# Reading a minibinder's interface, edit by edit

The starting design is a 71-residue minibinder that lays its β-strands against a THIF-type NAD/FAD binding fold domain-containing protein from Lentisphaerota.

Target sequence: MEKRKGGRMSKLIIIGLGGIGGALAEPMARYMAHSKDSRRQILLIDGDRYEPKNADRQRVACDEVGMHKADAWARRLSRMFPRLDVKGVTDYVTPANIQRMIQAEDAVMLCVDNHATRNLVQEHMLRLRDAILVSGGNDYTDGNVQIFLKRKGRALTAPITKHHPEIALPRDKRPDEIGCDEEIPESPQLVFANFMAAALMMNAYHRIVSGPTPSYSEVYFDIGKNIARTVKRAA

Starting binder: SELEVRVFRDGNDIVVIVKFDGNEERFRLPASSSGFRRVRVRSNDDGDHDYFVLVFVDGDDVDVITLRRRR

Structure prediction before any mutation:
């Protein structure tokens, strides 16, 4: 754990404010506000705007429809937790901007719904001297959390690409690569699976910063079967 | 489109049989040890998703989690 004195602050970065990210943002900020963690800045990264249909599973106020998700959340969390420095970035993570967005002292809660972004973030963080990456995903009732840890140049877990070919060789596109005339089919989402993924991601972060290196690096669950299990992927 | 998973003991092994869209995969884990295996299941009919079967063995307990992920 690094201590900071003045200058650039270490960040907790939340990428994606959809189903999982929307479930995670407020409770994660609450945790950070009362944490002894040195990361007092929260950076919210999402290039999307709220649409009327988002209200089904996501926290949306009437005056927030049409607003960038990152701005709406930054406004809300800054009011709730005035001692945190909460900022929104109304853009997607891309090869052109990732180096200035994610640095070694930062921790990343990756809440995206595409493998292309997971690949981009993992490959970047693999090159950093230090890395805390917690990545979540889910379908209707199933979900997963995957962790990449690196400290002082030494990987403590496998990259999330190593055992997951869908992430290593993604067949989907990052949001910034999708043409304005393309329609992307939406899969049904169950808000409870979003909450479970978010809770397991926050617990993973907590265990990473609070004590010994976690004994697991992956969690899998299915709320339809009421089951969750861990896996350890050594570096 | 129906994923069928059967699990049974065969001597000192746990045998897992996964059937999906006319494909069948079989694999073995030692019954007396903690173990984990992840198998990507090939679908002939669903080009939009990958399917994974995860098998967890802990003593006599065997748990199976199936995941569907958009490609």
């Amino acid at each position: 754990m690094e201590k900071r004195k003045g200058g650039r602050m270490s960040k907790l970065i939340i990428i994606g404010l959809g189903g999982i990210g929307g479930a995670l943002a407020e409770p994660m900020a609450r945790y950070m506000a009362h944490s002894k963690d040195s990361r007092r800045q929260i950076l919210l990264i999402d290039g999307d705007r709220y649409e009327p249909k988002n209200a089904d599973r996501q926290r949306v106020a009437c005056d927030e429809v049409g607003m960038h998700k990152a701005d709406a959340w930054a406004r809300r969390l800054s009011r709730m937790f005035p001692r945190l420095d909460v900022k929104g970035v109304t853009d997607y993570v891309t090869p052109a901007n990732i180096q200035r967005m994610i640095q070694a002292e930062d921790a990343v809660m990756l809440c995206v719904d595409n493998h292309a972004t997971r690949n981009l973030v993992q490959e970047h963080m693999l090159r950093l001297r230090d890395a805390i990456l917690v990545s979540g995903g889910n379908d209707y009732t199933d979900g997963n959390v995957q962790i990449f840890l690196k400290r002082k140049g030494r990987a403590l877990t496998a990259p999330i690409t190593k055992h997951h070919p869908e992430i290593a060789l993604p067949r989907d596109k990052r949001p910034d690569e999708i043409g304005c005339d393309e329609e992307i089919p939406e899969s049904p989402q169950l808000v409870f699976a979003n909450f479970m993924a978010a809770a397991l991601m926050m617990n993973a972060y907590h265990r990473i910063v609070s004590g010994p290196t976690p004994s697991y690096s992956e969690v899998y669950f299915d709320i339809g079967k009421n089951i969750a299990r861990t896996v350890k992927r050594a570096a | 489109s129906e994923l069928e998973v059967r699990v049974f003991r065969d001597g000192n092994d746990i045998v897992v049989i996964v059937k999906f869209d006319g494909n069948e995969e079989r694999f073995r884990l030692p019954a007396s040890s903690s173990g984990f295996r992840r198998v990507r299941v090939r679908s002939n009919d669903d080009g939009d998703h990958d399917y994974f079967v995860l098998v967890f063995v802990d003593g006599d307990d065997v748990d199976v989690i199936t995941l569907r992920r958009r490609r």

All structures and outcomes here are computed, with each edit's effect inferred from a predicted interface rather than measured.

Binder residues F36, L54, F56, I65 and L67 cover a stretch of target strands that includes Y220, I227 and V231. Around them, binder R38 pairs with target E166 and binder D63 with target R229. The binder ends in a run of arginines, R68 to R71, near target D139, D142 and R171.

Each variant is built on the best design so far, called the template, and compared with it. Throughout, residues numbered above 100 belong to the target.

## The sheet over target Y220

The first variant combines R38A, D50H, F56Q and R70S. In the template, R38 hydrogen-bonds to H163 and H164 and forms a salt bridge with E166, which D50 only grazes. F56 rests on Y220, R229 and V231, and R70 hydrogen-bonds to H115 and P185. Does this set help, hurt or change nothing? It hurts predicted binding badly, and no reliable pose emerges. Losing a charge pair and an aromatic ring together could explain it, though the edits cannot be separated.

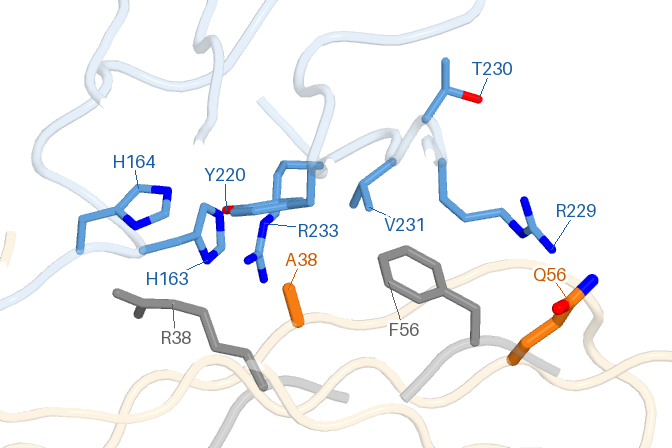
R38A and F56Q near target H163, H164, Y220, R229 and V231, with old side chains in gray, new ones in orange and target residues in blue. In every panel, a dashed line is a polar contact in that particular model; the text goes by what most predictions agree on, which may be fewer bonds.

Next come R40L, F56D, L67F and R71L. R40 has no steady partner, F56 covers the Y220 patch, L67 lies against D142 and Y220, and R71 leans on R171. Is this variant worth pursuing? No, it is predicted to bind far worse, with its placement uncertain. One suspect is the aspartate at 56, since burying a charge on a largely nonpolar patch is usually costly.

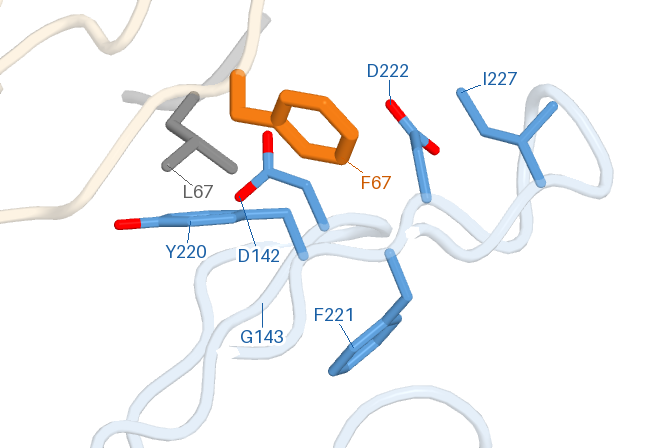
L67F beside target D142, G143, Y220 and F221.

F36W, L54V, L67K and R69P reach both the sheet and the tail. F36 touches V231 and R233, while L54 and L67 flank Y220. R69 pairs with D142 and hydrogen-bonds to N144. What's the verdict? Unfavourable: modelled binding weakens, and the pose is unsettled. Proline lacks a backbone NH and may distort the strand, but the other edits could contribute too.

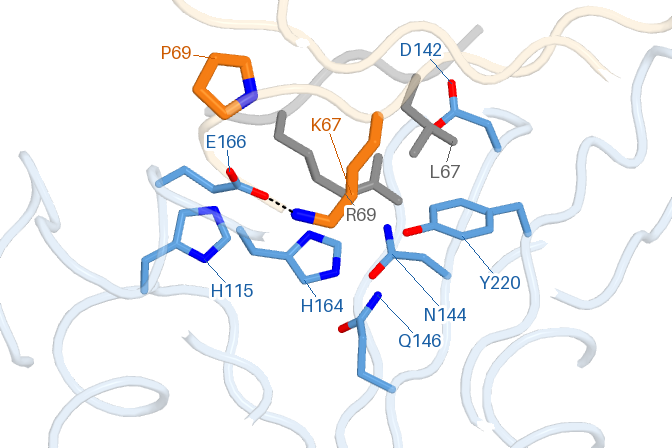
L67K and R69P near target D142, N144, E166 and Y220.

How would you rate R38K, D50H, F56R and D63I? R38 and, faintly, D50 meet E166, while F56 lies on R229 and D63 forms a salt bridge with it. The set does heavy damage to predicted binding and leaves no trustworthy pose. Plausibly, the surface facing R229 suffers from losing an acid while gaining a positive charge.

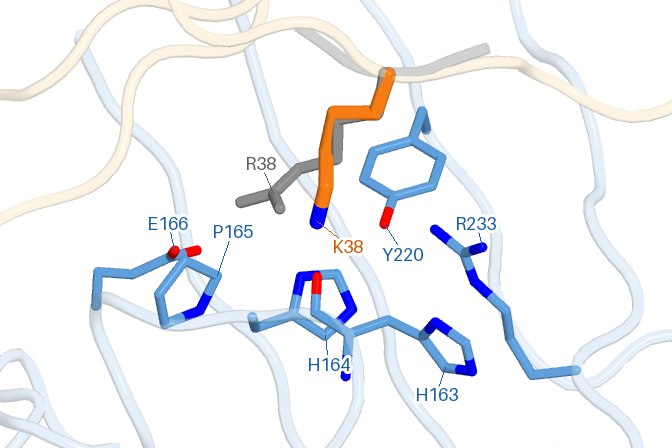
R38K near target H163, H164 and E166, with the variant laid onto the template's pose.

F36Q, L54I, F56L and L67I all alter the nonpolar face that covers Y220 and V231. Is this combination worth following up? No, computed binding is much poorer, and the binder finds no clear position. Three of the edits stay hydrophobic, so shape may matter as well as greasiness, although F36Q could be responsible instead.

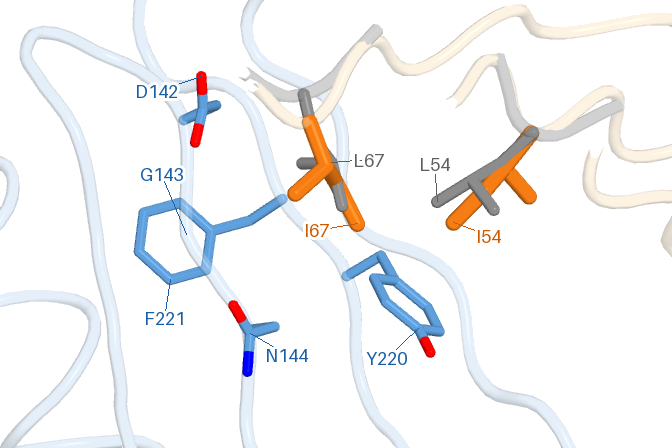
L67I and L54I near target D142, N144 and Y220, overlaid on the template's pose.

What's the verdict on F56N alone, which replaces the ring lying on Y220, R229 and V231? Strongly unfavourable, with far weaker predicted binding and no dependable pose. Here the position is isolated. A small amide probably cannot cover the surface that phenylalanine does, which may also bear on the earlier variants that changed F56.

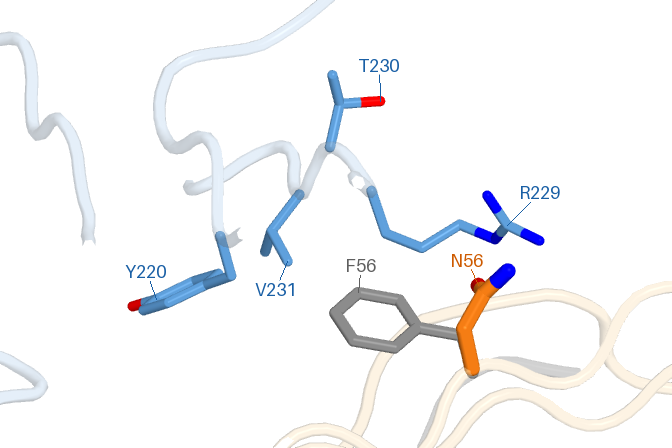
F56N facing target Y220, R229 and V231, overlaid on the template's pose.

## The binder's arginines and their neighbours

R71Q changes the last residue, which rests against target R171 despite their like charges. Helpful, harmful or neutral? It harms predicted binding, and the pose becomes uncertain. Removing a repulsion sounds attractive, but arginines can stack on one another, and that packing may be worth more in this template.

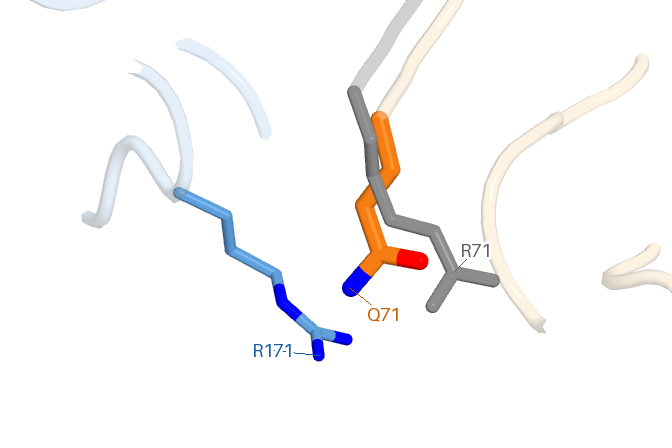
R71Q beside target R171, overlaid on the template's pose.

Now take F56W, D63W, R68Y and R69Q. F56 and D63 both meet R229, while R68 forms a salt bridge with D139 and R69 with D142. Is this variant worth keeping? No, it is expected to bind far worse, and it cannot be placed with confidence. The salt bridges these residues made are no longer possible, and the tryptophans may crowd each other.

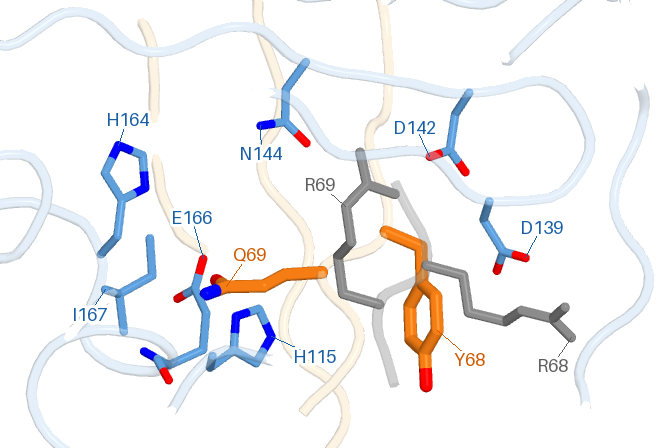
R69Q and R68Y near target D139, D142 and N144, overlaid on the template's pose.

R40F edits a strand 4 residue with no lasting target contact. What's the verdict? Very unfavourable: modelled binding falls sharply, and no convincing pose remains. The contacts do not explain this result.

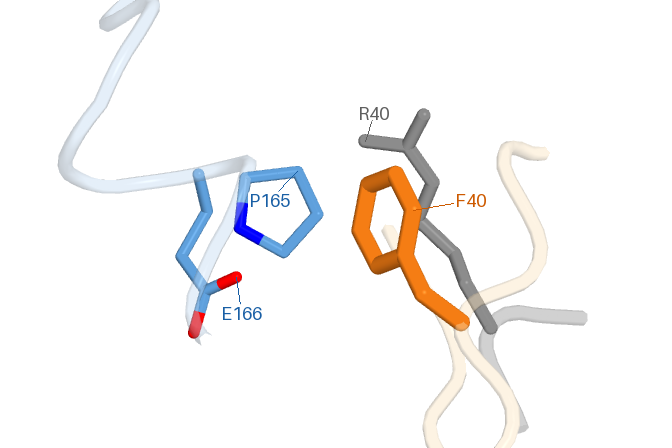
R40F near target P165 and E166.

Rate R38L, F56E, R69Y and R71H together. R38 pairs with E166, F56 covers the Y220 patch, R69 pairs with D142, and R71 touches R171. They hurt predicted binding severely and leave the placement in doubt. Edits at 56 and 71 have each been costly alone, so this says little about the leucine or the tyrosine.

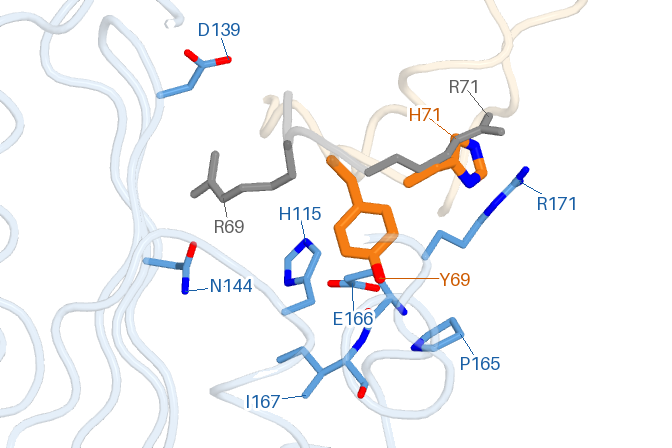
R69Y and R71H near target H115, N144, E166 and R171, overlaid on the template's pose.

R68S shortens the side chain that packs against target D139 and pairs with its charge. Is it worth pursuing? No, predicted binding is far weaker, with no well-defined pose. Serine could still make the backbone hydrogen bond to D142, so the likelier loss is arginine's reach and charge.

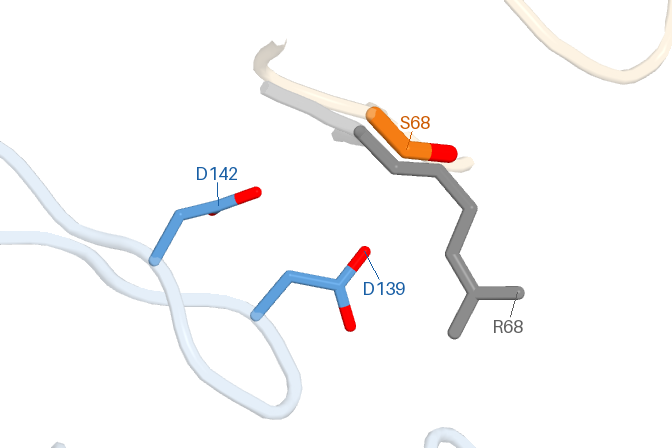
R68S beside target D139 and D142.

## Along strands 5 and 6

F52V, F56K, R68K and R69L follow. F52 lies on E166, F56 on the Y220 patch, and the two arginines face D139 and D142. What's the verdict? Unfavourable by a wide margin in the prediction, and the pose is unreliable. Lysine preserves the charge at 68, but with two rings and R69 also gone, its adequacy remains unknown.

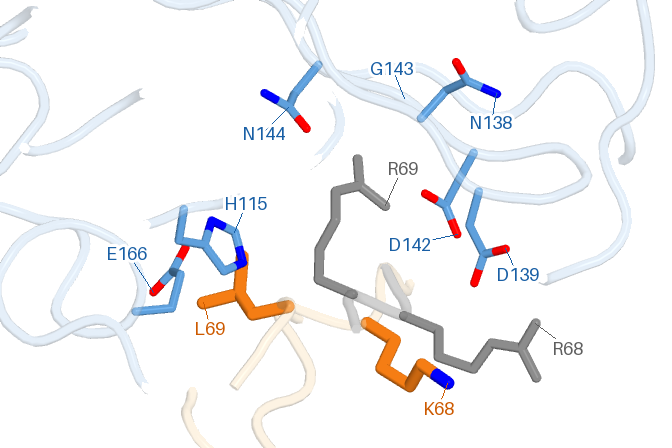
R69L and R68K near target N138, D139, D142 and N144, overlaid on the template's pose.

Consider D63W, T66D, R69I and R71N. D63 pairs with R229, T66 brushes D142, D222 and K225, R69 pairs with D142, and R71 touches R171. Do they help, hurt or leave things level? They hurt computed binding greatly, and no firm pose appears. Besides the lost salt bridges, a new acid near D142 and D222 may be repelled.

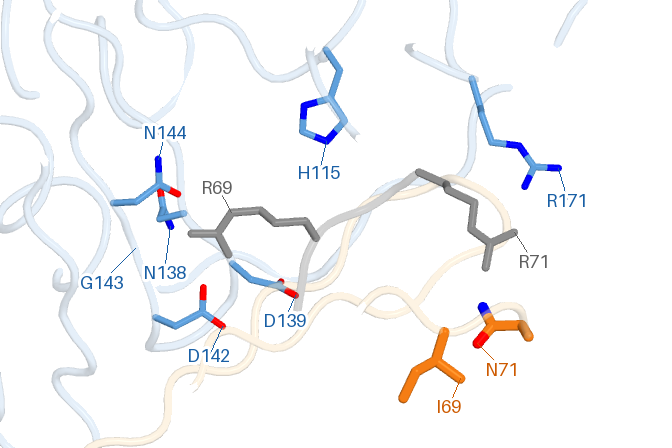
R69I and R71N near target D139, D142, N144 and R171, overlaid on the template's pose.

Another variant joins R40Q, L54N, V64I and R69Y. R40 has no steady partner, L54 rests on Y220, V64 skims K225, and R69 engages N138, D142 and N144. Is it worth pursuing? Yes, it is predicted to bind far better, and it becomes the template with all four edits.

The pose shifts. Y69 packs against E166 and R171 and hydrogen-bonds to H115 and the backbone of P165 and L169. The backbone of I64 bonds to K225, N54 stays on Y220, and Q40 lightly touches P165 and R171. Elsewhere, F36 reaches Y220, while G47 and D50 engage R171 through a hydrogen bond and a salt bridge, respectively. D63 and I65 stop packing on R229, and R68 loses its backbone bond to D142.

Tyrosine's ring and hydroxyl seem well suited to this loop region, but no edit can claim the gain alone. R69Y also appeared in a much poorer variant, where F56 and R38 were replaced.

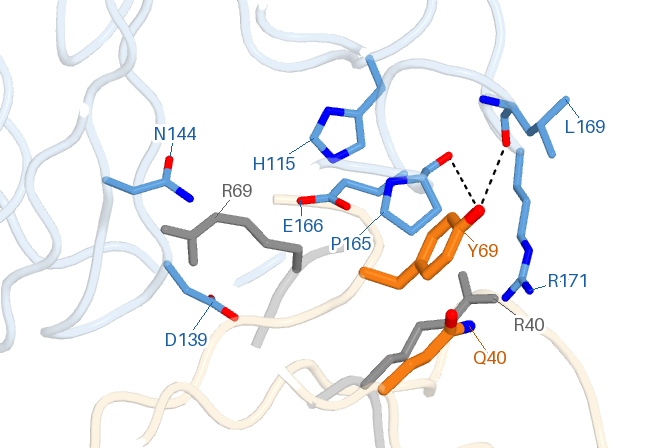
R69Y and R40Q near target H115, P165, E166, L169 and R171.

In this template, L67 packs on D142, G143, N144 and Y220. What's the verdict on L67Q? Favourable: predicted binding improves, and the edit is carried forward. Q67 hydrogen-bonds to N144 and E166, which seems to outweigh the hydrogen bonds lost between R38 and H164, G47 and R171, and Y69 and H115. This site is largely polar, and glutamine probably satisfies groups that leucine could only cover. The earlier F, K and I at 67 came with other edits on a different template, so they are not a fair comparison.

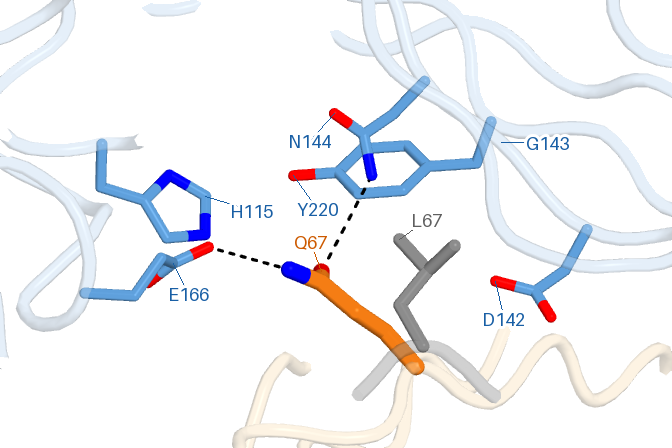
L67Q among target D142, N144, E166 and Y220.

How would you rate R68G, which removes the side chain paired with D139? It hurts modelled binding, so the template stays. G68 hardly reaches D139, Q67 loses its bond to N144, and R38 comes near the like-charged R233. The G47 and Y69 bonds to R171 and H115 return, and R42 moves away from R171, but evidently this does not compensate. As with serine, the missing salt bridge is the likely cause, and glycine may also loosen the strand.

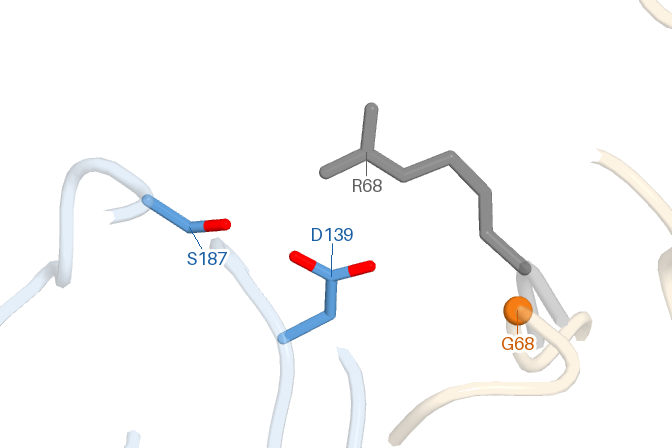
R68G near target D139 and S187.

D58E lengthens an acidic side chain that only grazes R229. Is it worth pursuing? Not for binding, which is predicted to be about the same, so the template keeps D58. E58 finds no steady partner, suggesting that this position lies at the margin of the interface.

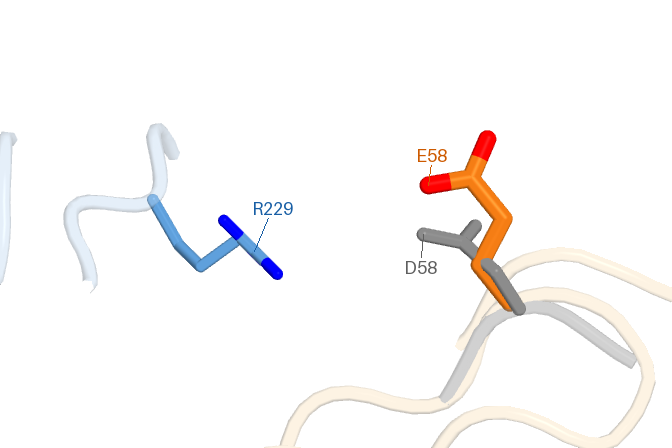
D58E near target R229.

## What this target wants

The best design carries R40Q, L54N, V64I, L67Q and R69Y. It has a confidently modelled interface and is predicted to bind far better than the start.

Final binder: SELEVRVFRDGNDIVVIVKFDGNEERFRLPASSSGFRRVQVRSNDDGDHDYFVNVFVDGDDVDIITQRYRR

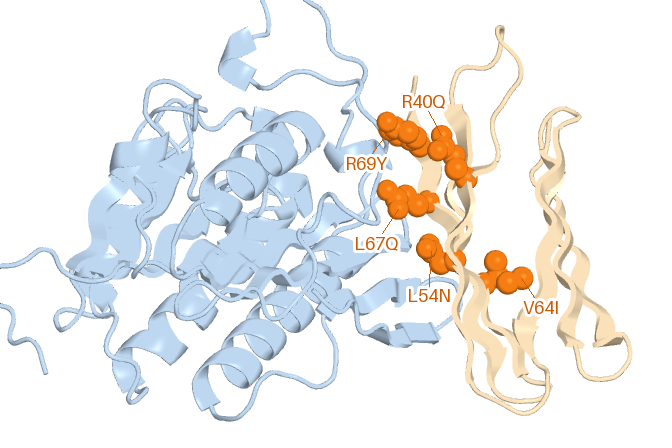
The whole final complex, with the target in pale blue, the binder in pale orange and the side chains that differ from the start as orange spheres.

The predictions favor a nonpolar cover over target Y220, F221, I227 and V231, supplied by binder F36, F56 and I65. Phenylalanine at 56 has the clearest support: every variant replacing it fares far worse in the models, though only asparagine is tested alone.

Around that cover, they favor matched polar partners. Single edits support a long, positive side chain at 68 for target D139, and glutamine over leucine at 67 for N144 and E166. The best design also pairs R38 with E166, D50 with R171 and D63 with R229, and sets F52 on P165 and E166. Its Y69 lies against E166 and R171, but that residue is supported only as a package with Q40, N54 and I64.

The predictions argue against removing the ring at 56 or shortening R68 and, at least on the starting design, against phenylalanine at 40 or glutamine at 71. Those last two suggest caution in treating a residue as expendable just because it lacks a partner or sits near a like charge.